A binder for a helical protein whose surface mixes greasy and charged side chains has a chemical problem to solve. Leucine and methionine favor nonpolar company, while arginine, lysine and glutamate are costly to strip of water unless they get a polar partner in return. The target here was an ECF-type RNA polymerase sigma factor from Paenibacillaceae, a protein of the kind that directs bacterial transcription to particular promoters.

The target sequence: MLDEEELVERAKRADHEAYALLVDTYKQRLFTYVYHMMNKEHDAEDMTQDVFIKAYTHLHTYTRQGSFWTWLSRIAYNHCIDELRKRSRIQFTPVYKDTLEPDGETPEKICVDKEKREELYEQVMALQESYRDVILLRHMQQLNYQEISEVLGIPVSTVQVRLHRARNKLRNNMIAQSKQGGVLHEMLDV

The starting design, a 63-residue minibinder: MLTKKQKKYLIKMAKYARKKEREFRKKNKGGKPSSSEYYYRFLLIFYIVVLGIDEEDLDEYDD

This is the structural model for those sequences.
Amino acid sequence: MLDEEELVERAKRADHEAYALLVDTYKQRLFTYVYHMMNKEHDAEDMTQDVFIKAYTHLHTYTRQGSFWTWLSRIAYNHCIDELRKRSRIQFTPVYKDTLEPDGETPEKICVDKEKREELYEQVMALQESYRDVILLRHMQQLNYQEISEVLGIPVSTVQVRLHRARNKLRNNMIAQSKQGGVLHEMLDV
Amino acid sequence: MLTKKQKKYLIKMAKYARKKEREFRKKNKGGKPSSSEYYYRFLLIFYIVVLGIDEEDLDEYDD
Repeated sequence: MLDEEELVERAKRADHEAYALLVDTYKQRLFTYVYHMMNKEHDAEDMTQDVFIKAYTHLHTYTRQGSFWTWLSRIAYNHCIDELRKRSRIQFTPVYKDTLEPDGETPEKICVDKEKREELYEQVMALQESYRDVILLRHMQQLNYQEISEVLGIPVSTVQVRLHRARNKLRNNMIAQSKQGGVLHEMLDV
Repeated sequence: MLTKKQKKYLIKMAKYARKKEREFRKKNKGGKPSSSEYYYRFLLIFYIVVLGIDEEDLDEYDD
């Protein structure tokens, strides 16, 4: 029977088999998390490996004040954000273009084409850092408010207020682009 | 400005996108996220931002 906190304590004492079980438990979930952040499969594989290596070398800093997943998510988030910041200086383009077409069952007669999806993603990434962070954690990484609070080191009430403000900012930016033929215009008037 | 008709439509679309993302996530069973899973996640985000709500607020609306 798998007891996560016991596995963590064994891994702290250099029990490599215990750590391998932790990796097996979380590798899929962590990959999905990183993939959503990086929007590119190759980067996600490399960075997932990097995160587990970092987690192992910093395992002594994990306390039971939060879940192991939340602690691991903080390492992953910071690692991904550092990489994205480096790439923004090289004019990085999101790789959403690798997205396959839907199975054809979607009622998306609102034609959000590939270029408009990339534009919306770029809008999220252009938000000020505090707004972008809560949008990504809540909506891309699907963390609950308590988990976001732990990752960012801010109160839950601040998470809620910041999410509200971030979504409003993003919506207002989308409305401004709609007047110039942006995504919202095409979505509602197809 | 969203009309009542447009809001009802966007709620339906958001719920559909969430359903489809969950279906594709379940199919992947620990694999890498599929392009379809990512597509529907992005569509869901788009709809809830336009609606001005959080994802969990969708459960408060009738189909």

Every structure and binding effect described here was computed, and none was measured. In each round, a script mutated the best design so far, the incumbent, and the variant was compared with it. The starting design could not be placed on the target with confidence, so it had no reliable contacts.

Round 1 made E21K in the binder's first helix, with Y39H and Y40F in its second. With these mutations, the binder was predicted to grip the target about as tightly as the incumbent did. Reversing a charge and changing two aromatic rings left its position uncertain, and the starting design stayed.

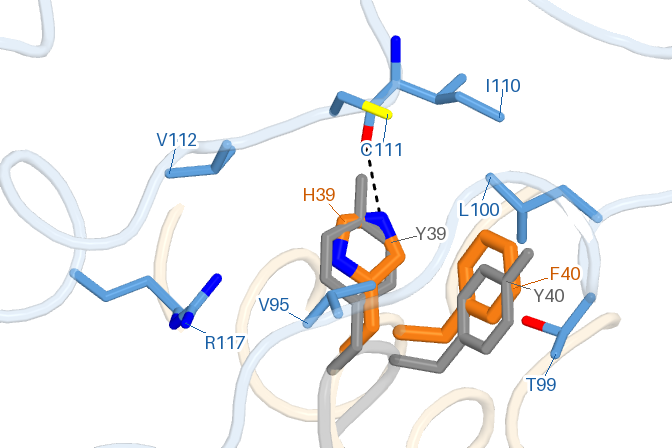
Binder mutations Y39H and Y40F near target V95, L100 and R117, with old side chains in gray, new ones in orange and target residues in blue. In every panel, a dashed line is a polar contact in that particular model; the text counts only contacts that most of the models share.

Round 2 combined L2Y and K29E, both in binder loops, with E56G in the short third helix. None of the old residues had a known partner. The prediction was that this variant might well bind as tightly as the incumbent. It still had no dependable placement and was set aside.

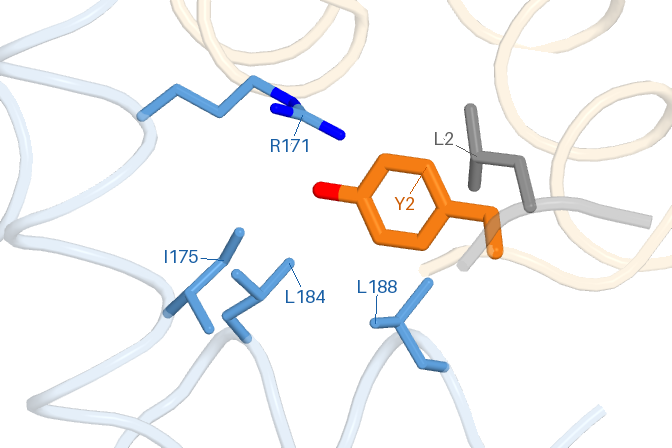
Binder mutation L2Y, with target R171, I175, L184 and L188.

Round 3 tried G30N, replacing a flexible glycine in the loop between the binder's first two helices. No effect on affinity was expected. Asparagine tolerates many of the backbone shapes that glycine adopts, which may explain the indifference. The binding mode remained unresolved, and the mutation was dropped.

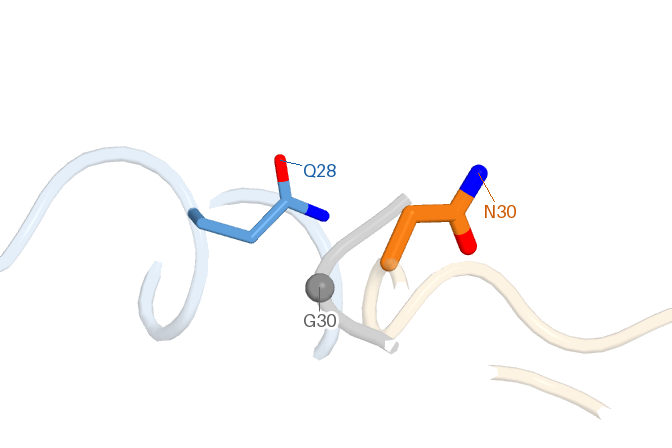
Binder mutation G30N, with target Q28.

Round 4 paired L10Q in the first helix with G31A in the following loop, again at positions with no established contacts. Once both were made, the binder was predicted to hold the target more loosely than the incumbent did. Losing a nonpolar side chain or stiffening the loop could have hurt, but there was no trustworthy complex in which to check either idea.

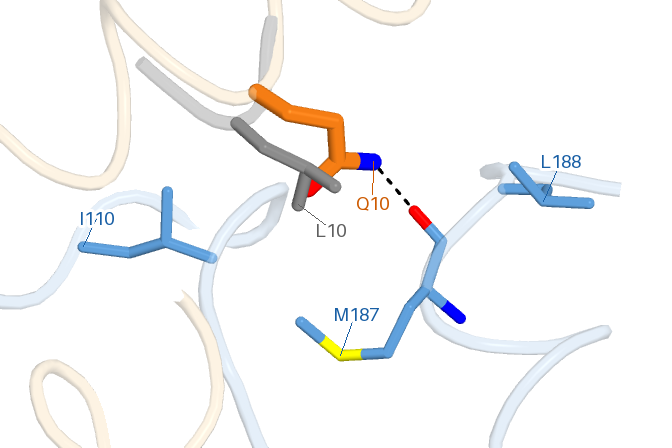
Binder mutation L10Q, with target I110, M187 and L188.

Round 5 removed a hydroxyl from the first helix with Y16F and reversed a charge in the loop after the second with D54K. By prediction, this variant might well bind less tightly than the incumbent. Neither design could be placed reliably, so contacts offered no explanation, and the starting design stayed.

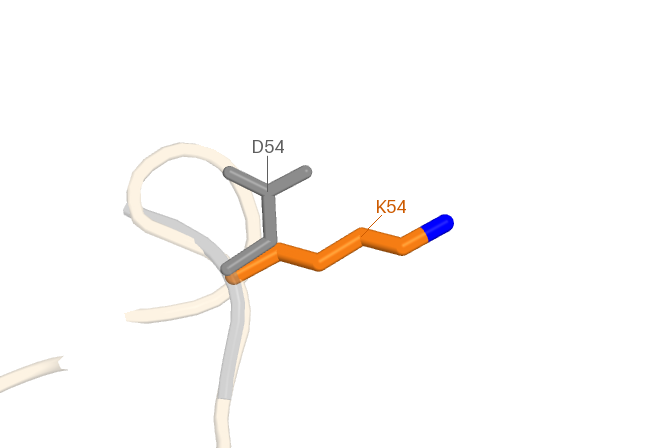
Binder mutation D54K, with the old binder laid onto the new pose and no target residue close enough to draw.

Round 6 made F42W, enlarging a ring in the middle of the second helix that had no defined partner. The predicted effect on affinity was beneficial, and the binder now settled into a confident position. W42 lay against target L120, Y121, V124 and M140, as well as R117. The broader indole ring probably filled this largely nonpolar patch well enough to favor one arrangement over the alternatives. This variant became the incumbent.

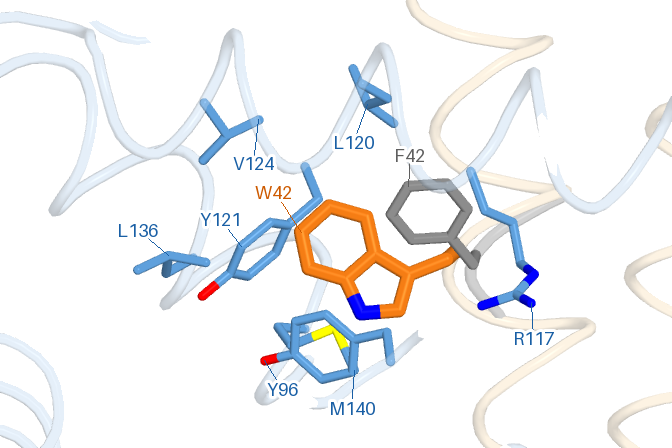
Binder mutation F42W, with target residues including R117, L120, Y121, V124 and M140.

Round 7 brought Q6M, E37L and F46M. Binder Q6 had rested on target L188 and hydrogen-bonded to its backbone, E37 had only grazed target H36, and F46 had lain against target K116, L120, M174 and M187. With all three made, the binder was expected to grip more loosely than the incumbent.

M6 touched target M187 but could not make the hydrogen bond, and L37 found no lasting partner. M46 met target D113, K116 and L120, leaving both methionines. Elsewhere, binder K32 gained a salt bridge to target E45, while binder R41 lost a hydrogen bond to target Q142. The lost polar bonds may have mattered, but no single mutation could be blamed, and none was kept.

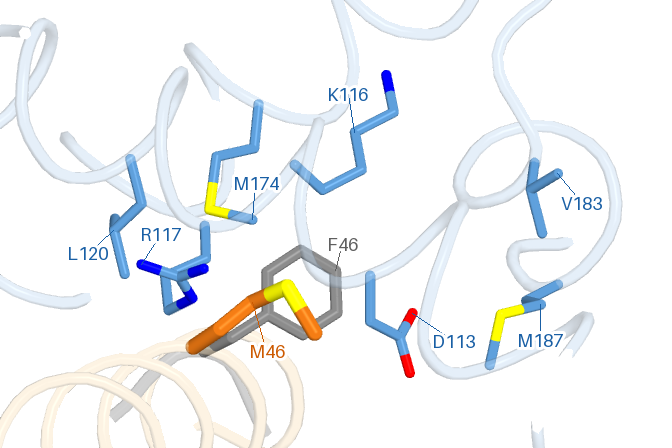
Binder mutation F46M, with target residues including D113, K116, L120, M174 and M187.

Round 8 combined W42R with D54E. Binder W42 had occupied the patch around target L120 and V124, while D54 had formed salt bridges with target R138 and R167 and a hydrogen bond with Y145. In the prediction, this variant bound far less tightly than the incumbent, and it could no longer be placed with confidence. Putting a positive charge into a greasy patch beside target R117 was the likelier cause, although the longer glutamate could also have disturbed the polar network.

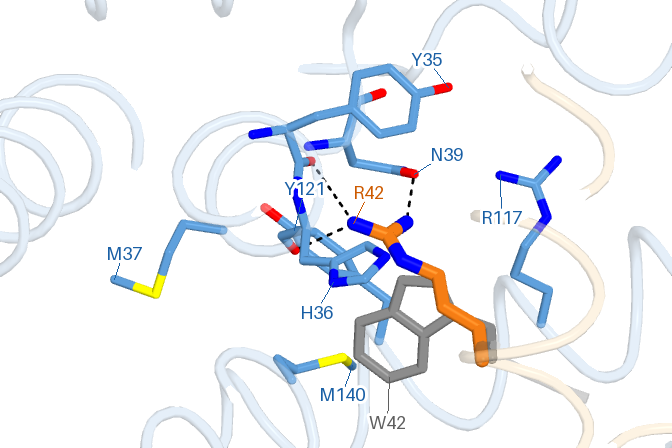
Binder mutation W42R, with target residues including H36, R117, Y121 and M140.

Round 9 tested R41H. In the second helix, binder R41 had stretched along target M140 and Q142, hydrogen-bonding to Q142 and the backbone of H139. The computed effect on affinity was detrimental. H41 rested on target H36 instead. Binder Y38 shifted from target M140 toward Y35 and N39, binder V49 left target R171, and binder K32 gained a salt bridge to target E45. Histidine was probably too short to reach arginine's partners, so arginine stayed.

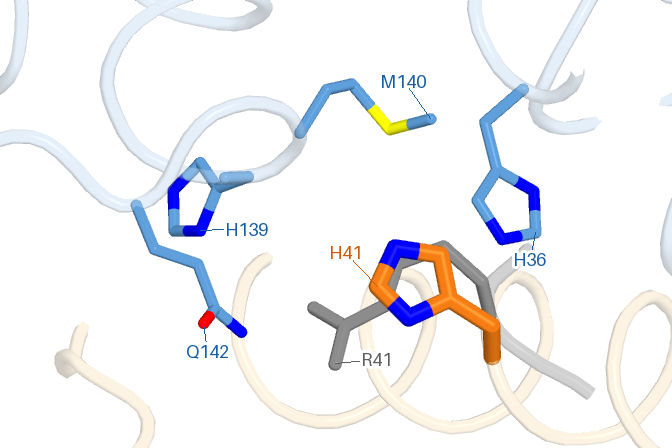
Binder mutation R41H, with target H36, H139, M140 and Q142.

Round 10 made L10F and A17S in the first helix and S35A at the start of the second. Binder L10 had touched target M187, S35 had touched target L100, and A17 had no consistent contact. So changed, the binder was predicted to grip about as tightly as the incumbent. F10 reached target L188 as well as M187, A35 stayed on L100, and S17 remained unengaged. The interface apparently changed too little to matter, and the incumbent stood.

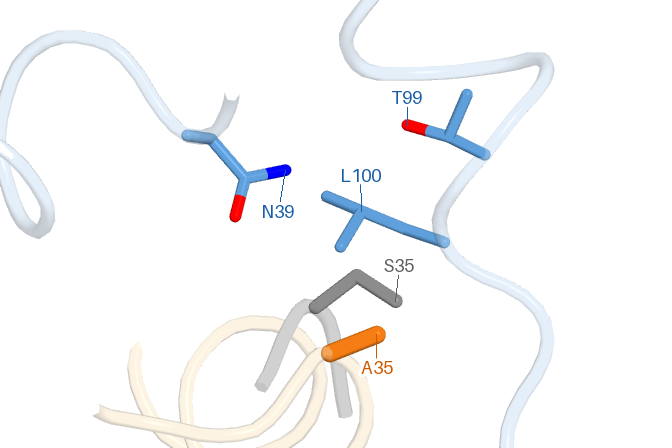
Binder mutation S35A, with target N39, T99 and L100.

Round 11 tried Y40W. Binder Y40, in the second helix, had leaned on target P102 and hydrogen-bonded to target E105. Taken alone, this mutation might well weaken binding, according to the prediction, and the binder's placement became uncertain. Tryptophan is bulkier and lacks the hydroxyl, so it may have fitted this polar spot poorly. Y40F had been part of a neutral variant in round 1, but before there was a settled interface to disturb. Tyrosine stayed.

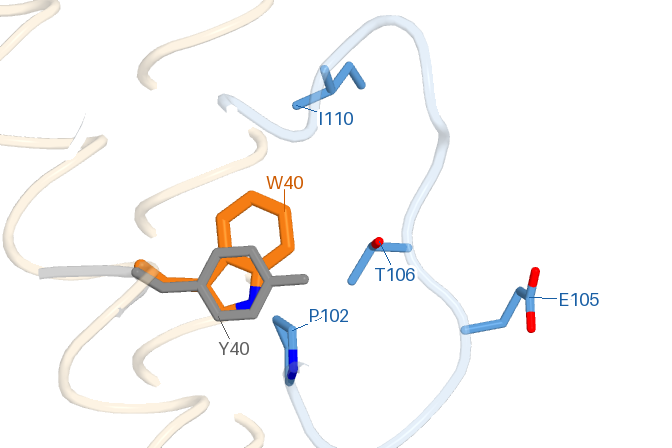
Binder mutation Y40W, with target P102, E105, T106 and I110.

Round 12 made F46E, swapping the ring that lay on target K116, L120, M174 and M187 for an acid. No effect on affinity was expected. E46 touched target L120, M174, V183 and M187, and binder V49 gained contact with target R167. The contacts did not explain why a charge was tolerated among such nonpolar neighbors. The mutation was not kept, but it cautioned against blaming round 7 on the loss of this ring.

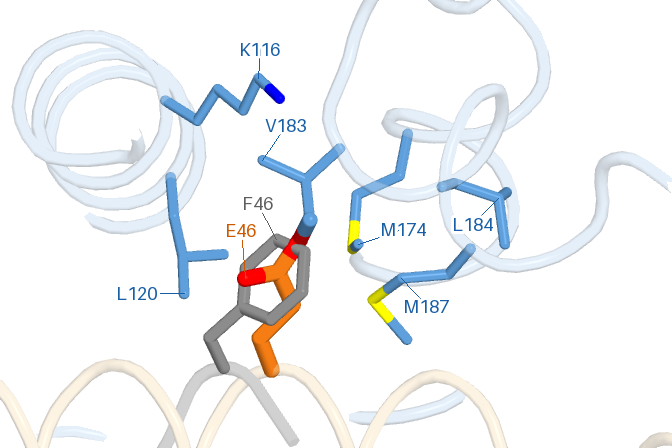
Binder mutation F46E, with target residues including K116, L120, M174 and M187.

Round 13 paired A17Y with V50I. Binder A17 had no regular partner, while V50, at the end of the second helix, had touched target L184 and M187 and made a backbone hydrogen bond to target R171. Once both mutations were made, the binder was predicted to grip more tightly than the incumbent.

Y17 lay along target K109 and hydrogen-bonded to K109 and D113, while I50 nestled against target M174 and L184. Binder Y9, L10 and L43 also gained contacts with target M187, L188 and R117, respectively. Tyrosine plausibly spanned a gap that alanine and serine could not, and isoleucine suited its greasy surroundings, but their contributions were not separated. Both passed into the new incumbent.

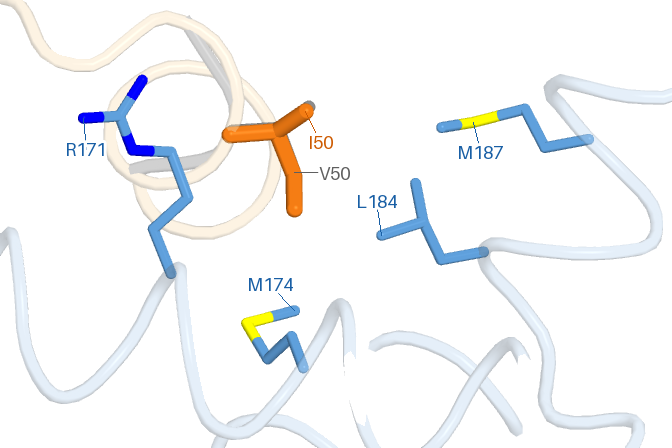
Binder mutation V50I, with target R171, M174, L184 and M187.

Round 14 tested E56D, shortening a third-helix acid that formed a salt bridge with target R138. On its own, this variant was modelled to bind about as tightly as the incumbent. D56 preserved the bridge, although binder Y47 lost its packing against target K116. Charge seemed to matter more than length here, and glutamate was retained.

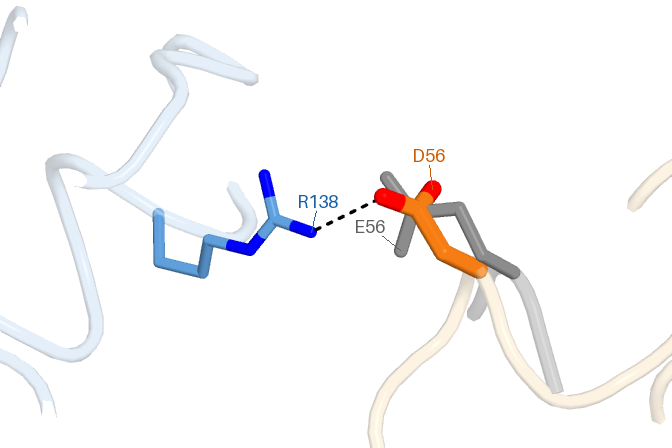
Binder mutation E56D, with target R138.

Round 15 combined S35A and S36E, at the start of the second helix, with G52D in the loop just past its end. Binder S35 had been hydrogen-bonding to target T99, while S36 and G52 had merely brushed target L100 and R171, respectively. The predicted effect on affinity was strongly beneficial.

A35 sat against target T93, and E36 took over the hydrogen bond to T99. D52 formed a salt bridge with target R167 and a hydrogen bond with H164. Binder K20, Y38 and Y39 gained contacts with target E101, F92 and V95, respectively, while binder Y47 lost packing on target K116. The new acids probably helped secure both ends of the helix. S35A had been in the neutral variant of round 10, but no variant isolated any of these mutations. All three were carried forward.

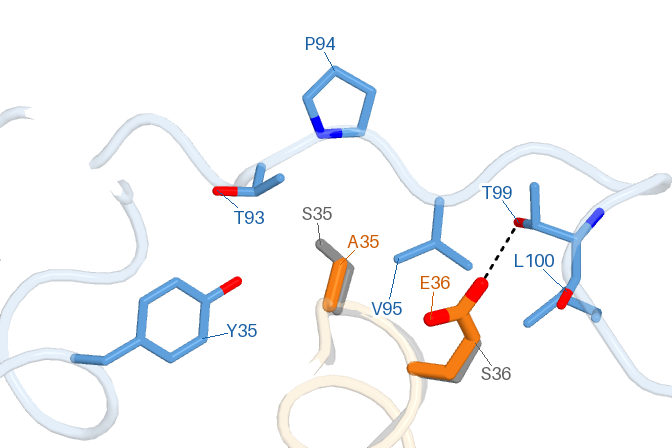
Binder mutations S35A and S36E, with target residues including T93, V95, T99 and L100.

Round 16 made E55Y and E56D in the third helix. Binder E55 had only skimmed target Q142, and E56 had been paired with target R138. With both made, the binder was predicted to grip far more loosely than the incumbent.

D56 kept the salt bridge, while Y55 made only glancing contact with target R138, H139 and Q142. Binder L2, R41 and V49 gained contacts, but binder K20 left target E101, and binder K32 lost both target F31 and its salt bridge to target E41. Since E56D had been neutral in the previous incumbent, suspicion fell on E55Y, which removed a negative charge near R138. The local contacts did not explain so large a drop, and both mutations were discarded.

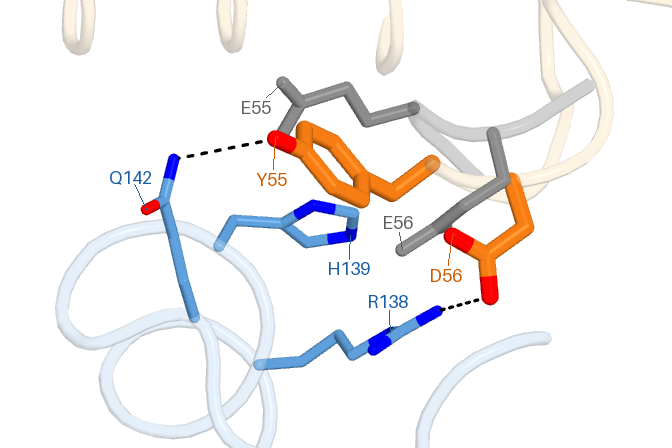
Binder mutations E55Y and E56D, with target R138, H139 and Q142.

The best design was therefore the one from round 15, carrying A17Y, S35A, S36E, F42W, V50I and G52D. It had a confidently modelled interface and was predicted to bind far better than the start.

Its sequence: MLTKKQKKYLIKMAKYYRKKEREFRKKNKGGKPSAEEYYYRWLLIFYIVILDIDEEDLDEYDD

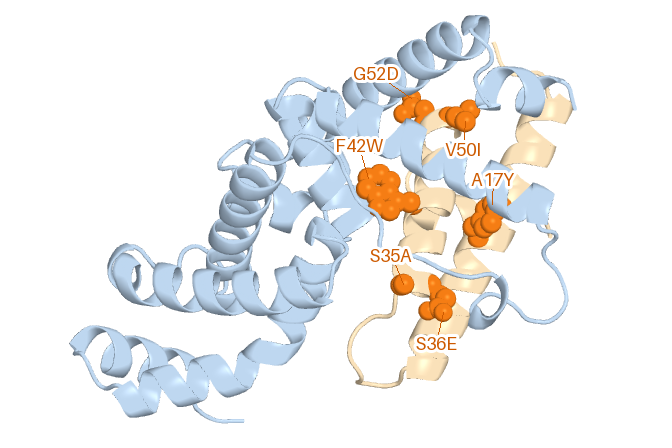
The whole final complex, with the target in pale blue, the binder in pale orange and the side chains that differ from the start as orange spheres.

For this target, the predictions favored a helix with a nonpolar middle and polar attachments at both ends. The clearest preference was for tryptophan at binder position 42, against target L120, Y121, V124 and M140. Beside it, arginine at 41 supplied the reach to bond to the backbone of target H139, and tyrosine at 40 offered a hydroxyl to target E105. Tyrosine at 17, facing target K109 and D113, was favored together with isoleucine at 50, facing target M174 and L184.

At the edges, the best design used acids: binder E36 toward target T99, and binder D52, D54 and E56 toward the basic area around target R138 and R167. Position 56 accepted either acid, and position 46 was more forgiving than its greasy setting suggested. The predictions argued against histidine at 41 and tryptophan at 40 and, less directly because other mutations accompanied them, against arginine at 42 and tyrosine in place of the acid at 55.